# Substitutions in a nanobody against a bacterial cupin domain protein

The target is a bacterial (S)-ureidoglycine aminohydrolase cupin domain-containing protein.

Target sequence: METILFKKQGEAHFTKEFDGKTTSDRIILPEPDGCRVKVTMFRPKVGFHALDIAYTCDETVHMVSGEIRIHLPDGTDVDLERGDTYLAPAGAVYGLTALANSEVFCVFSQAGDGPLPDDT

Starting nanobody, numbered sequentially along the chain: QVQLVESGGSLVQPGGSLRLSCAASGRTLSNAVVGWFRQAPGKEREFVAAIVLSNGITNYADSAKGRFTLSRDNTKNTVYLQMNSLKPDDTAVYYCAALYGGFSLRSESNYDYWGQGTQVTVSS

Folding the sequences together gives this model.
Amino acid sequence: METILFKKQGEAHFTKEFDGKTTSDRIILPEPDGCRVKVTMFRPKVGFHALDIAYTCDETVHMVSGEIRIHLPDGTDVDLERGDTYLAPAGAVYGLTALANSEVFCVFSQAGDGPLPDDT
Amino acid sequence: QVQLVESGGSLVQPGGSLRLSCAASGRTLSNAVVGWFRQAPGKEREFVAAIVLSNGITNYADSAKGRFTLSRDNTKNTVYLQMNSLKPDDTAVYYCAALYGGFSLRSESNYDYWGQGTQVTVSS
């Protein structure tokens, strides 16, 4: 990529919807944007619950607003709020519950020459 | 952009074994999750098992645990489902599906690409 890519509010490639209220904006994608990362804004509504989540690439997450609970395989929970960051390595399995309406900034990346993160 | 083809479905006796294959063309499975789902007559399609191809992590439905085993051959772009100790209740059309990037592995609505299915019939 030889030029800076800008994405202003409302310029996501598309929005994926879950349960009719929870959304994920696909802001930057490897194929259409000619880059090596995927960037999304995930907006779970309170009560959103997903188990057995695993990604094929590293997922870095920064909490923009709200509160979520991460369910680890050993049964422990970690609560995150505005300003908190986590990284889920490729293949790590976890669950997620939204404790409040939240905005969750997600970056998917692959080290080295690994496969590019695809959209789901 | 990827085509999935299941094979290996057959008629077997109770207690028997069968290996299903899911071969992909057009795109590598190396950054995908491959899931197996099944649909018995008159029932909703249900999750059986999934494998995260980047690291080999597997996830099994309760009905499959201890009897079914996922494996992969990345050089053939193929995933296998070994089914042992088969029971009449395992009779179904078995589908493989691919989910690029990952997410919740058990939810069929997350899978973008589907094979045509292969029939498994377990009867005496």

All structures and binding outcomes here are computed predictions, not experimental measurements.

## CDR3 and CDR1 along the target's Asp52 to Thr56 loop

The first variant changes binder Leu105 to Thr and is a far poorer predicted binder than the starting design, which remains the reference. Leu105, in CDR3, makes a backbone hydrogen bond with target Asp52 and rests against Ala54. With threonine, the nanobody cannot be placed reliably. A shorter, polar, beta-branched side chain may support this stretch of backbone less well.

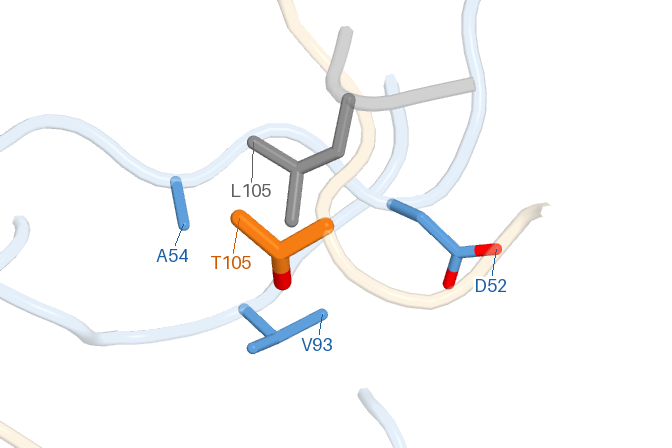
Leu105 to Thr near target Asp52, Ala54 and Val93, with the old side chain gray, the new one orange and target residues blue. Each close-up shows one of several predicted models, with close polar atoms joined by dashes; the text follows the consensus of the predictions, so the two can differ.

Changing Asn31 to Ile in CDR1 is predicted to be strongly deleterious. Asn31 lies against target Pro115 and hydrogen bonds to Thr56 and the Leu116 backbone. Isoleucine has no amide to offer that backbone, which may explain why no dependable binding mode emerges.

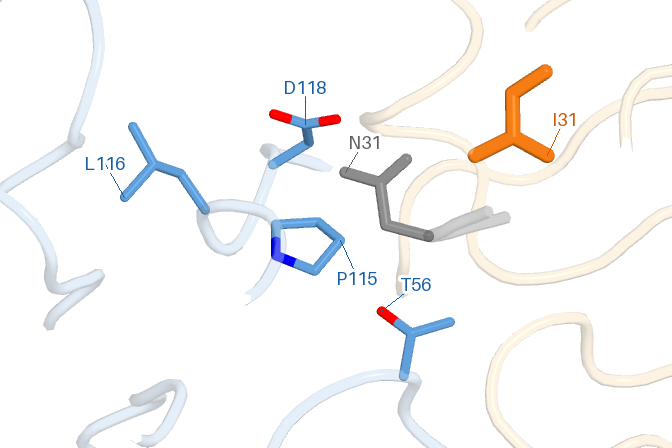
Asn31 to Ile, overlaid on the reference pose, with target Thr56, Pro115 and Leu116.

With Gly101 to Ser in CDR3, the modelled interface deteriorates sharply. Gly101 pairs its backbone with that of target Thr56, whereas the variant's placement is uncertain. So close an approach may leave little room for even a small side chain.

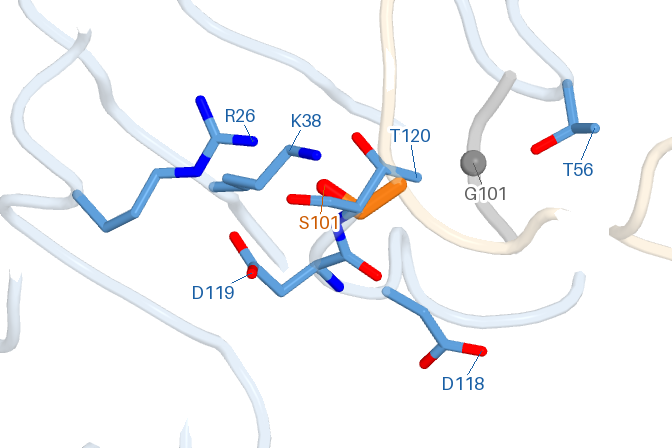
Gly101 to Ser, overlaid on the reference pose, with target Lys38, Thr56 and Asp118.

## Contacts with target Ala90, Gly91 and the C-terminal tail

The next variant combines Asn55 to Leu and Ile57 to His in CDR2 with Tyr100 to Ile in CDR3. It is a better predicted binder and becomes the reference. Leu55 packs against target Ala90, which asparagine only grazes, and His57 keeps the contact with Gly91. Ile100 meets target Asp119 and Thr120 instead of Asp118. Elsewhere, binder Asn31 gains hydrogen bonds to target Thr56 and the Asp118 backbone, and binder Ser54 reaches Pro115. The fit seems closer, but no single substitution can be credited.

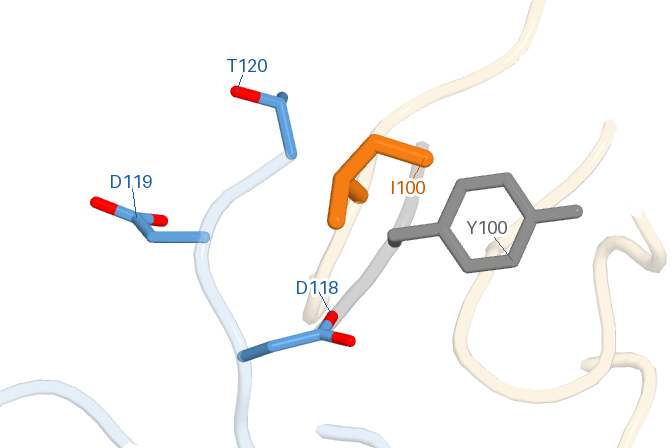
Tyr100 to Ile beside target Asp118, Asp119 and Thr120.

## CDR3 and the target's aromatic patch

Together, Arg27 to Tyr in CDR1 and Phe103 to Lys and Leu105 to Met in CDR3 are predicted to weaken binding greatly. In the reference, Arg27 hardly reaches the target and Leu105 bonds to the Asp52 backbone. Phe103 nestles against target Phe18, Phe48, Ile53 and Tyr55 while pairing its backbone with Ala54. The variant has no convincing docked position. A charge on that hydrophobic patch is a plausible cause, though the other changes may contribute.

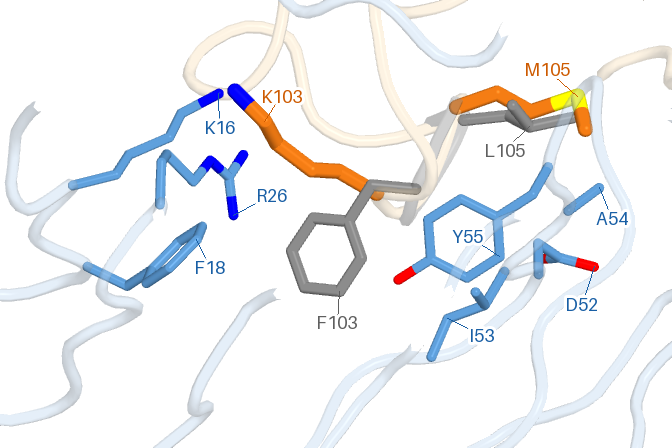
Phe103 to Lys and Leu105 to Met, overlaid on the reference pose, with target Phe18, Asp52, Ile53 and Tyr55.

Binder Phe103 to Leu, alone, gives a much poorer predicted binder. Leucine is still hydrophobic, yet the complex becomes uncertain. This suggests that the patch needs the size and flat face of the phenyl ring.

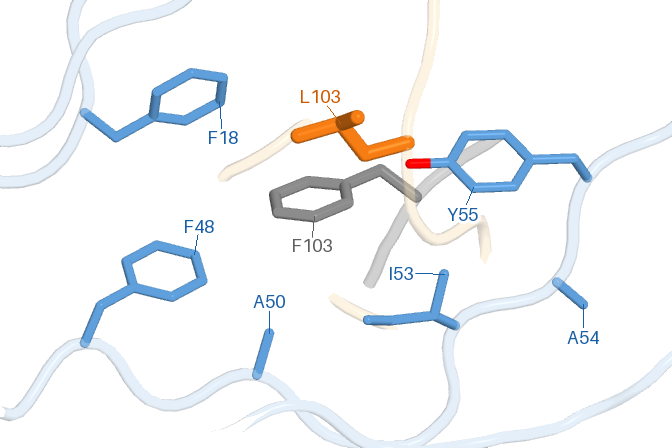
Phe103 to Leu among target Phe18, Phe48, Ile53 and Tyr55.

At the next CDR3 position, Ser104 to Pro is predicted to be highly deleterious. Serine hydrogen bonds to the backbone of target Leu51. Proline removes the hydroxyl and constrains the loop, and either effect could account for the lack of a well-defined complex.

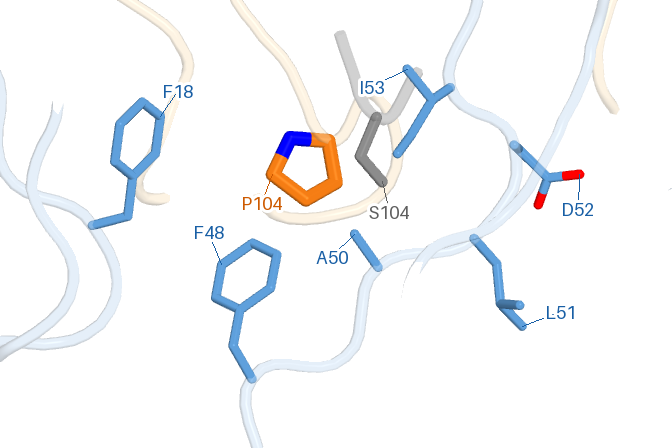
Ser104 to Pro near target Ala50, Leu51 and Asp52.

When Gly101 to Thr, Ser104 to Trp and Leu105 to Tyr are combined in CDR3, the modelled interface deteriorates severely. The original residues hydrogen bond to target Thr56, Leu51 and Asp52, respectively, and the variant finds no reliable seat. Added bulk probably disturbs this closely paired stretch, although the individual effects cannot be separated.

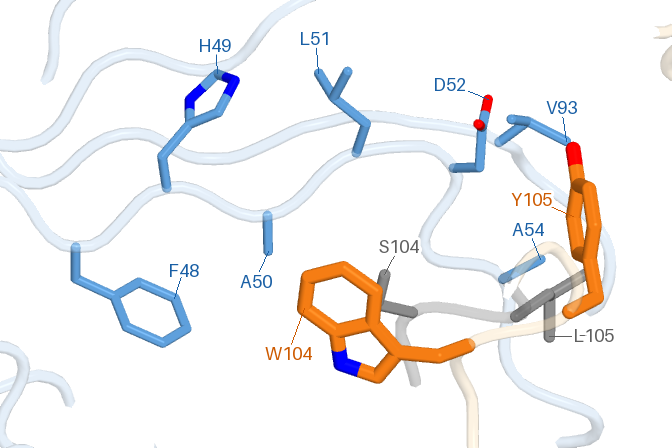
Ser104 to Trp and Leu105 to Tyr with target Phe48, Leu51, Asp52 and Ala54.

## CDR1 and CDR3, at and behind the contact surface

Val34 to Ala in CDR1 is predicted to be beneficial and joins the reference. Neither residue makes a persistent contact with the target, so the contacts do not explain the gain. An indirect effect on loop packing is possible.

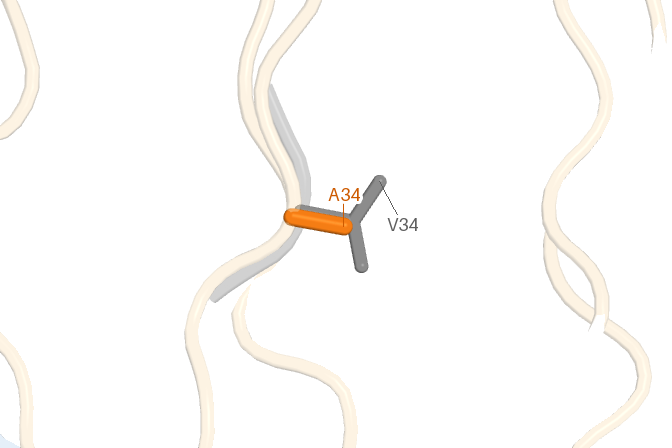
Val34 to Ala, with no target residue close enough to draw.

Changing binder Asn31 to Ser is predicted to weaken binding substantially. In this reference, Asn31 touches target Pro115 and hydrogen bonds to Thr56 and the backbones of Leu116 and Asp118. The serine variant cannot be docked with confidence. Taken with the isoleucine result, this suggests that bridging the target's loop and tail takes both the reach and the polarity of the amide.

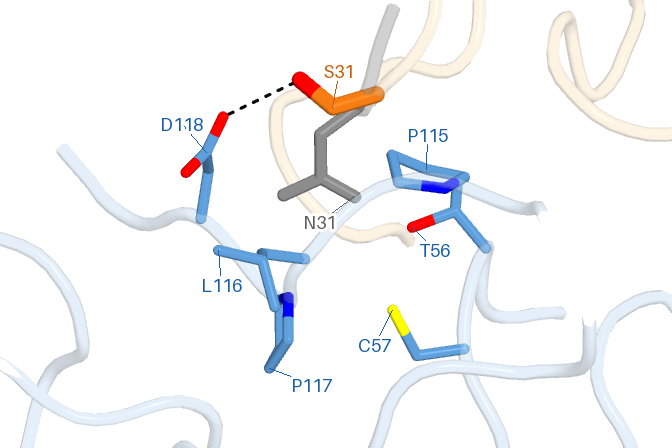
Asn31 to Ser with target Thr56, Pro115, Leu116 and Asp118.

With Ser107 to Asp in CDR3, the modelled interface improves, and the substitution is carried forward. Position 107 has no lasting target contact before or after, so the benefit cannot be traced to a direct interaction of the new carboxylate.

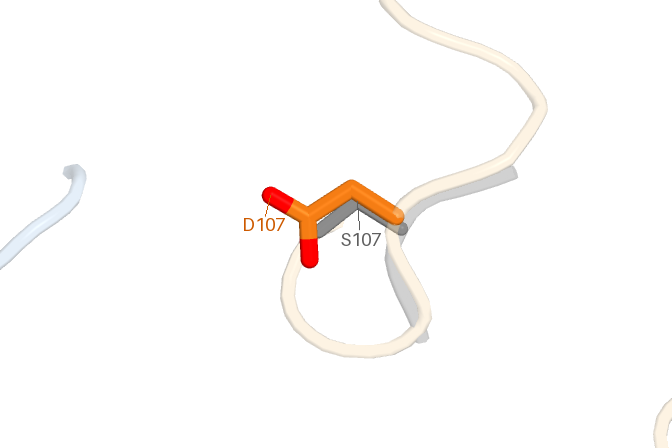
Ser107 to Asp, with no target residue within drawing distance.

Binder Gly101 to Val yields a far poorer predicted binder. Glycine's backbone hydrogen bonds to both the backbone and the side chain of target Thr56, while valine leaves the binding mode unresolved. As with serine, crowding is a reasonable inference.

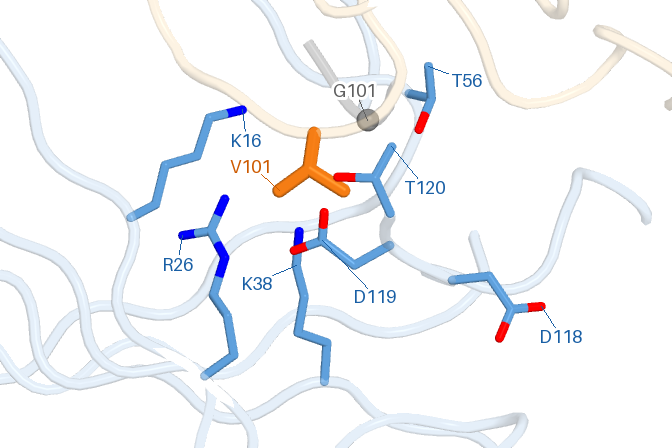
Gly101 to Val, overlaid on the reference pose, with target Lys38, Thr56 and Asp119.

A CDR3 variant carrying Gly102 to Phe, Phe103 to Tyr and Tyr113 to Met is predicted to be strongly deleterious. In the reference, Gly102 only brushes target Ala54 and Tyr55, Tyr113 skims Thr120, and Phe103 occupies the aromatic patch. No trustworthy arrangement is found for the variant. A ring at 102 might distort the loop, or a hydroxyl at 103 might suit the patch poorly, but neither is tested alone.

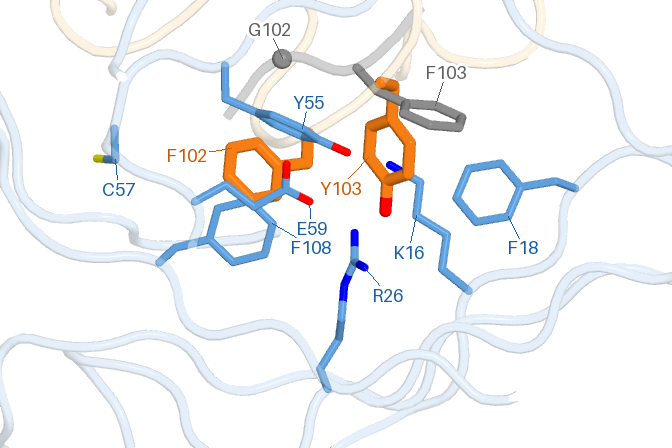
Gly102 to Phe and Phe103 to Tyr, overlaid on the reference pose, with target Phe18, Arg26 and Tyr55.

## The binder loops around target Ala54 to Thr56

Leu55 to Thr in CDR2 is predicted to strengthen binding, and this variant becomes the reference. Threonine keeps the packing against target Ala90. Its neighbour Ser54 now rests on target Thr56 and hydrogen bonds to its backbone, while binder Asp112 loses contact with target Thr120. The smaller side chain may let CDR2 settle closer to Thr56.

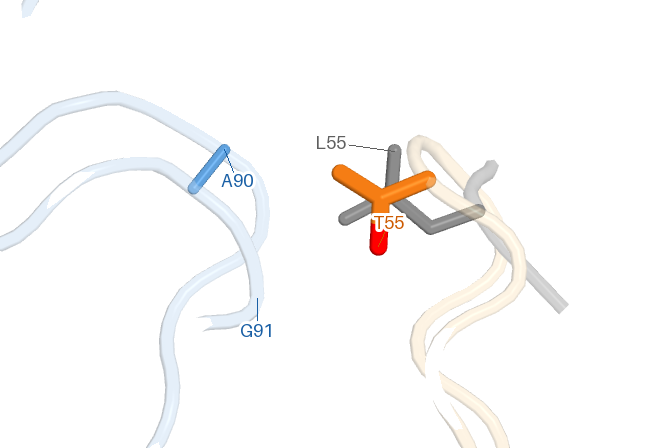
Leu55 to Thr beside target Ala90 and Gly91.

The modelled interface deteriorates drastically with binder Phe103 to Pro. Proline can neither span the aromatic patch nor donate a backbone hydrogen bond, which may compromise the pairing with target Ala54. The nanobody has no clear position on the target.

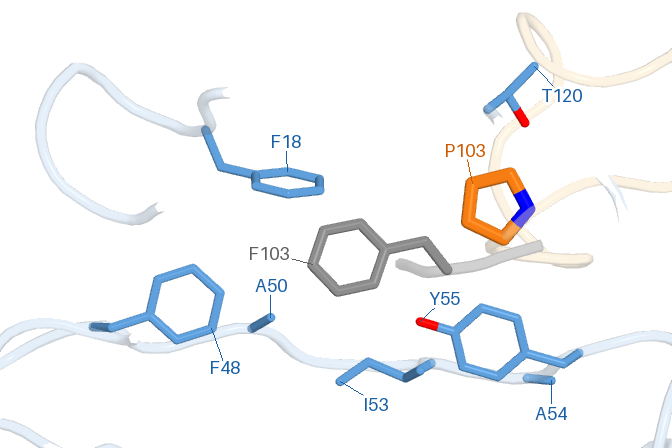
Phe103 to Pro with target Phe18, Phe48, Ala54 and Tyr55.

Combining Ala32 to Lys in CDR1 with Gly101 to Asp and Ser104 to Gly in CDR3 makes a much poorer predicted binder. Ala32 sits at the fringe of target Thr56, Gly101 bonds to that residue, and Ser104 bonds to the Leu51 backbone. The variant's docking is uncertain, perhaps because larger, charged residues crowd Thr56 while the serine hydroxyl is lost.

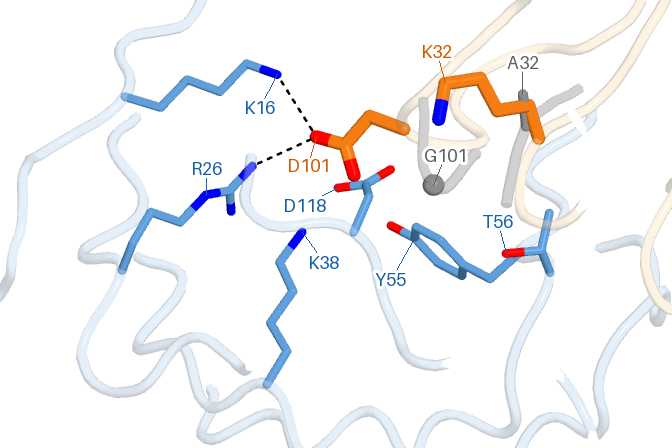
Gly101 to Asp and Ala32 to Lys near target Lys38, Tyr55 and Thr56.

On its own, binder Gly101 to Asp is predicted to weaken binding greatly. Here the hydrogen bonds to target Thr56 survive, and Asp101 even forms a salt bridge with target Lys38. However, it also lies near the like charge of target Asp119. Binder Asn31 loses its bonds to Thr56 and the Asp118 backbone, and binder Ser54 leaves Pro115. The salt bridge apparently cannot repay the repulsion and the disruption nearby.

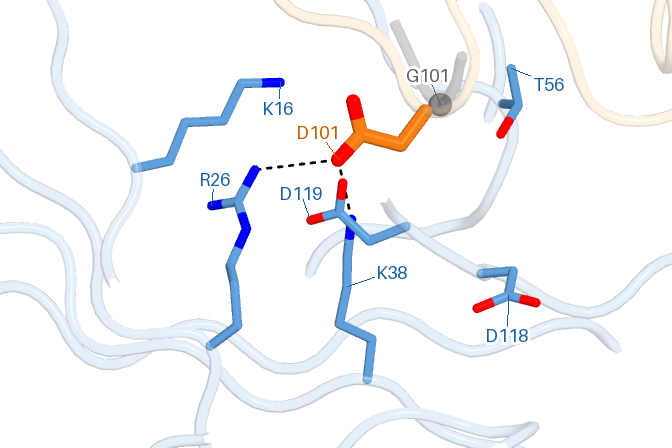
Gly101 to Asp with target Lys38, Thr56, Asp118 and Asp119.

Val52 to Ile in CDR2 is predicted to be roughly neutral, so the reference keeps valine. Both side chains lie against target Thr56 and Gly91. The larger isoleucine also reaches Ala54, without evident benefit.

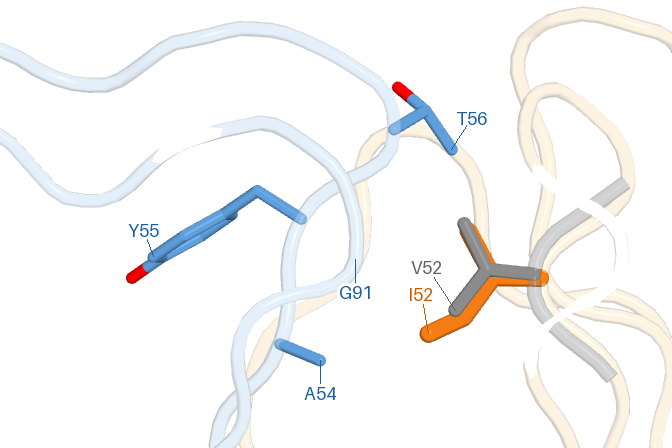
Val52 to Ile beside target Ala54, Thr56 and Gly91.

## The whole interface

The best design is the reference established by Leu55 to Thr, a far better predicted binder than the start, with a confidently modelled interface. Relative to the start, it carries Val34 to Ala, Asn55 to Thr, Ile57 to His, Tyr100 to Ile and Ser107 to Asp.

Final sequence: QVQLVESGGSLVQPGGSLRLSCAASGRTLSNAVAGWFRQAPGKEREFVAAIVLSTGHTNYADSAKGRFTLSRDNTKNTVYLQMNSLKPDDTAVYYCAALIGGFSLRDESNYDYWGQGTQVTVSS

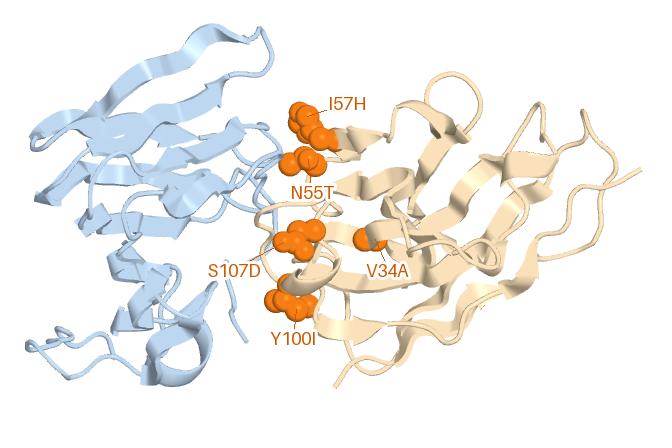
The final complex, with the target pale blue, the binder pale orange and side chains that differ from the start as orange spheres.

The predictions favor a CDR3 that follows the target backbone from Leu51 to Thr56, with glycine at 101, phenylalanine at 103 on the aromatic patch, serine at 104 and leucine at 105. In CDR1 they favor the amide of Asn31, which links target Thr56 to the tail. Binder Asn59 and Arg106 add a hydrogen bond and a salt bridge to target Asp52, although neither is varied.

Predicted gains lie around this core: a small threonine at binder position 55 against target Ala90, Ala34 and Asp107 away from direct contact, and His57 and Ile100, which are supported only as part of a combination. The models argue against adding a side chain at 101, replacing Asn31 or Phe103, putting proline at 104 or threonine at 105, and gaining a salt bridge at the expense of neighbouring hydrogen bonds.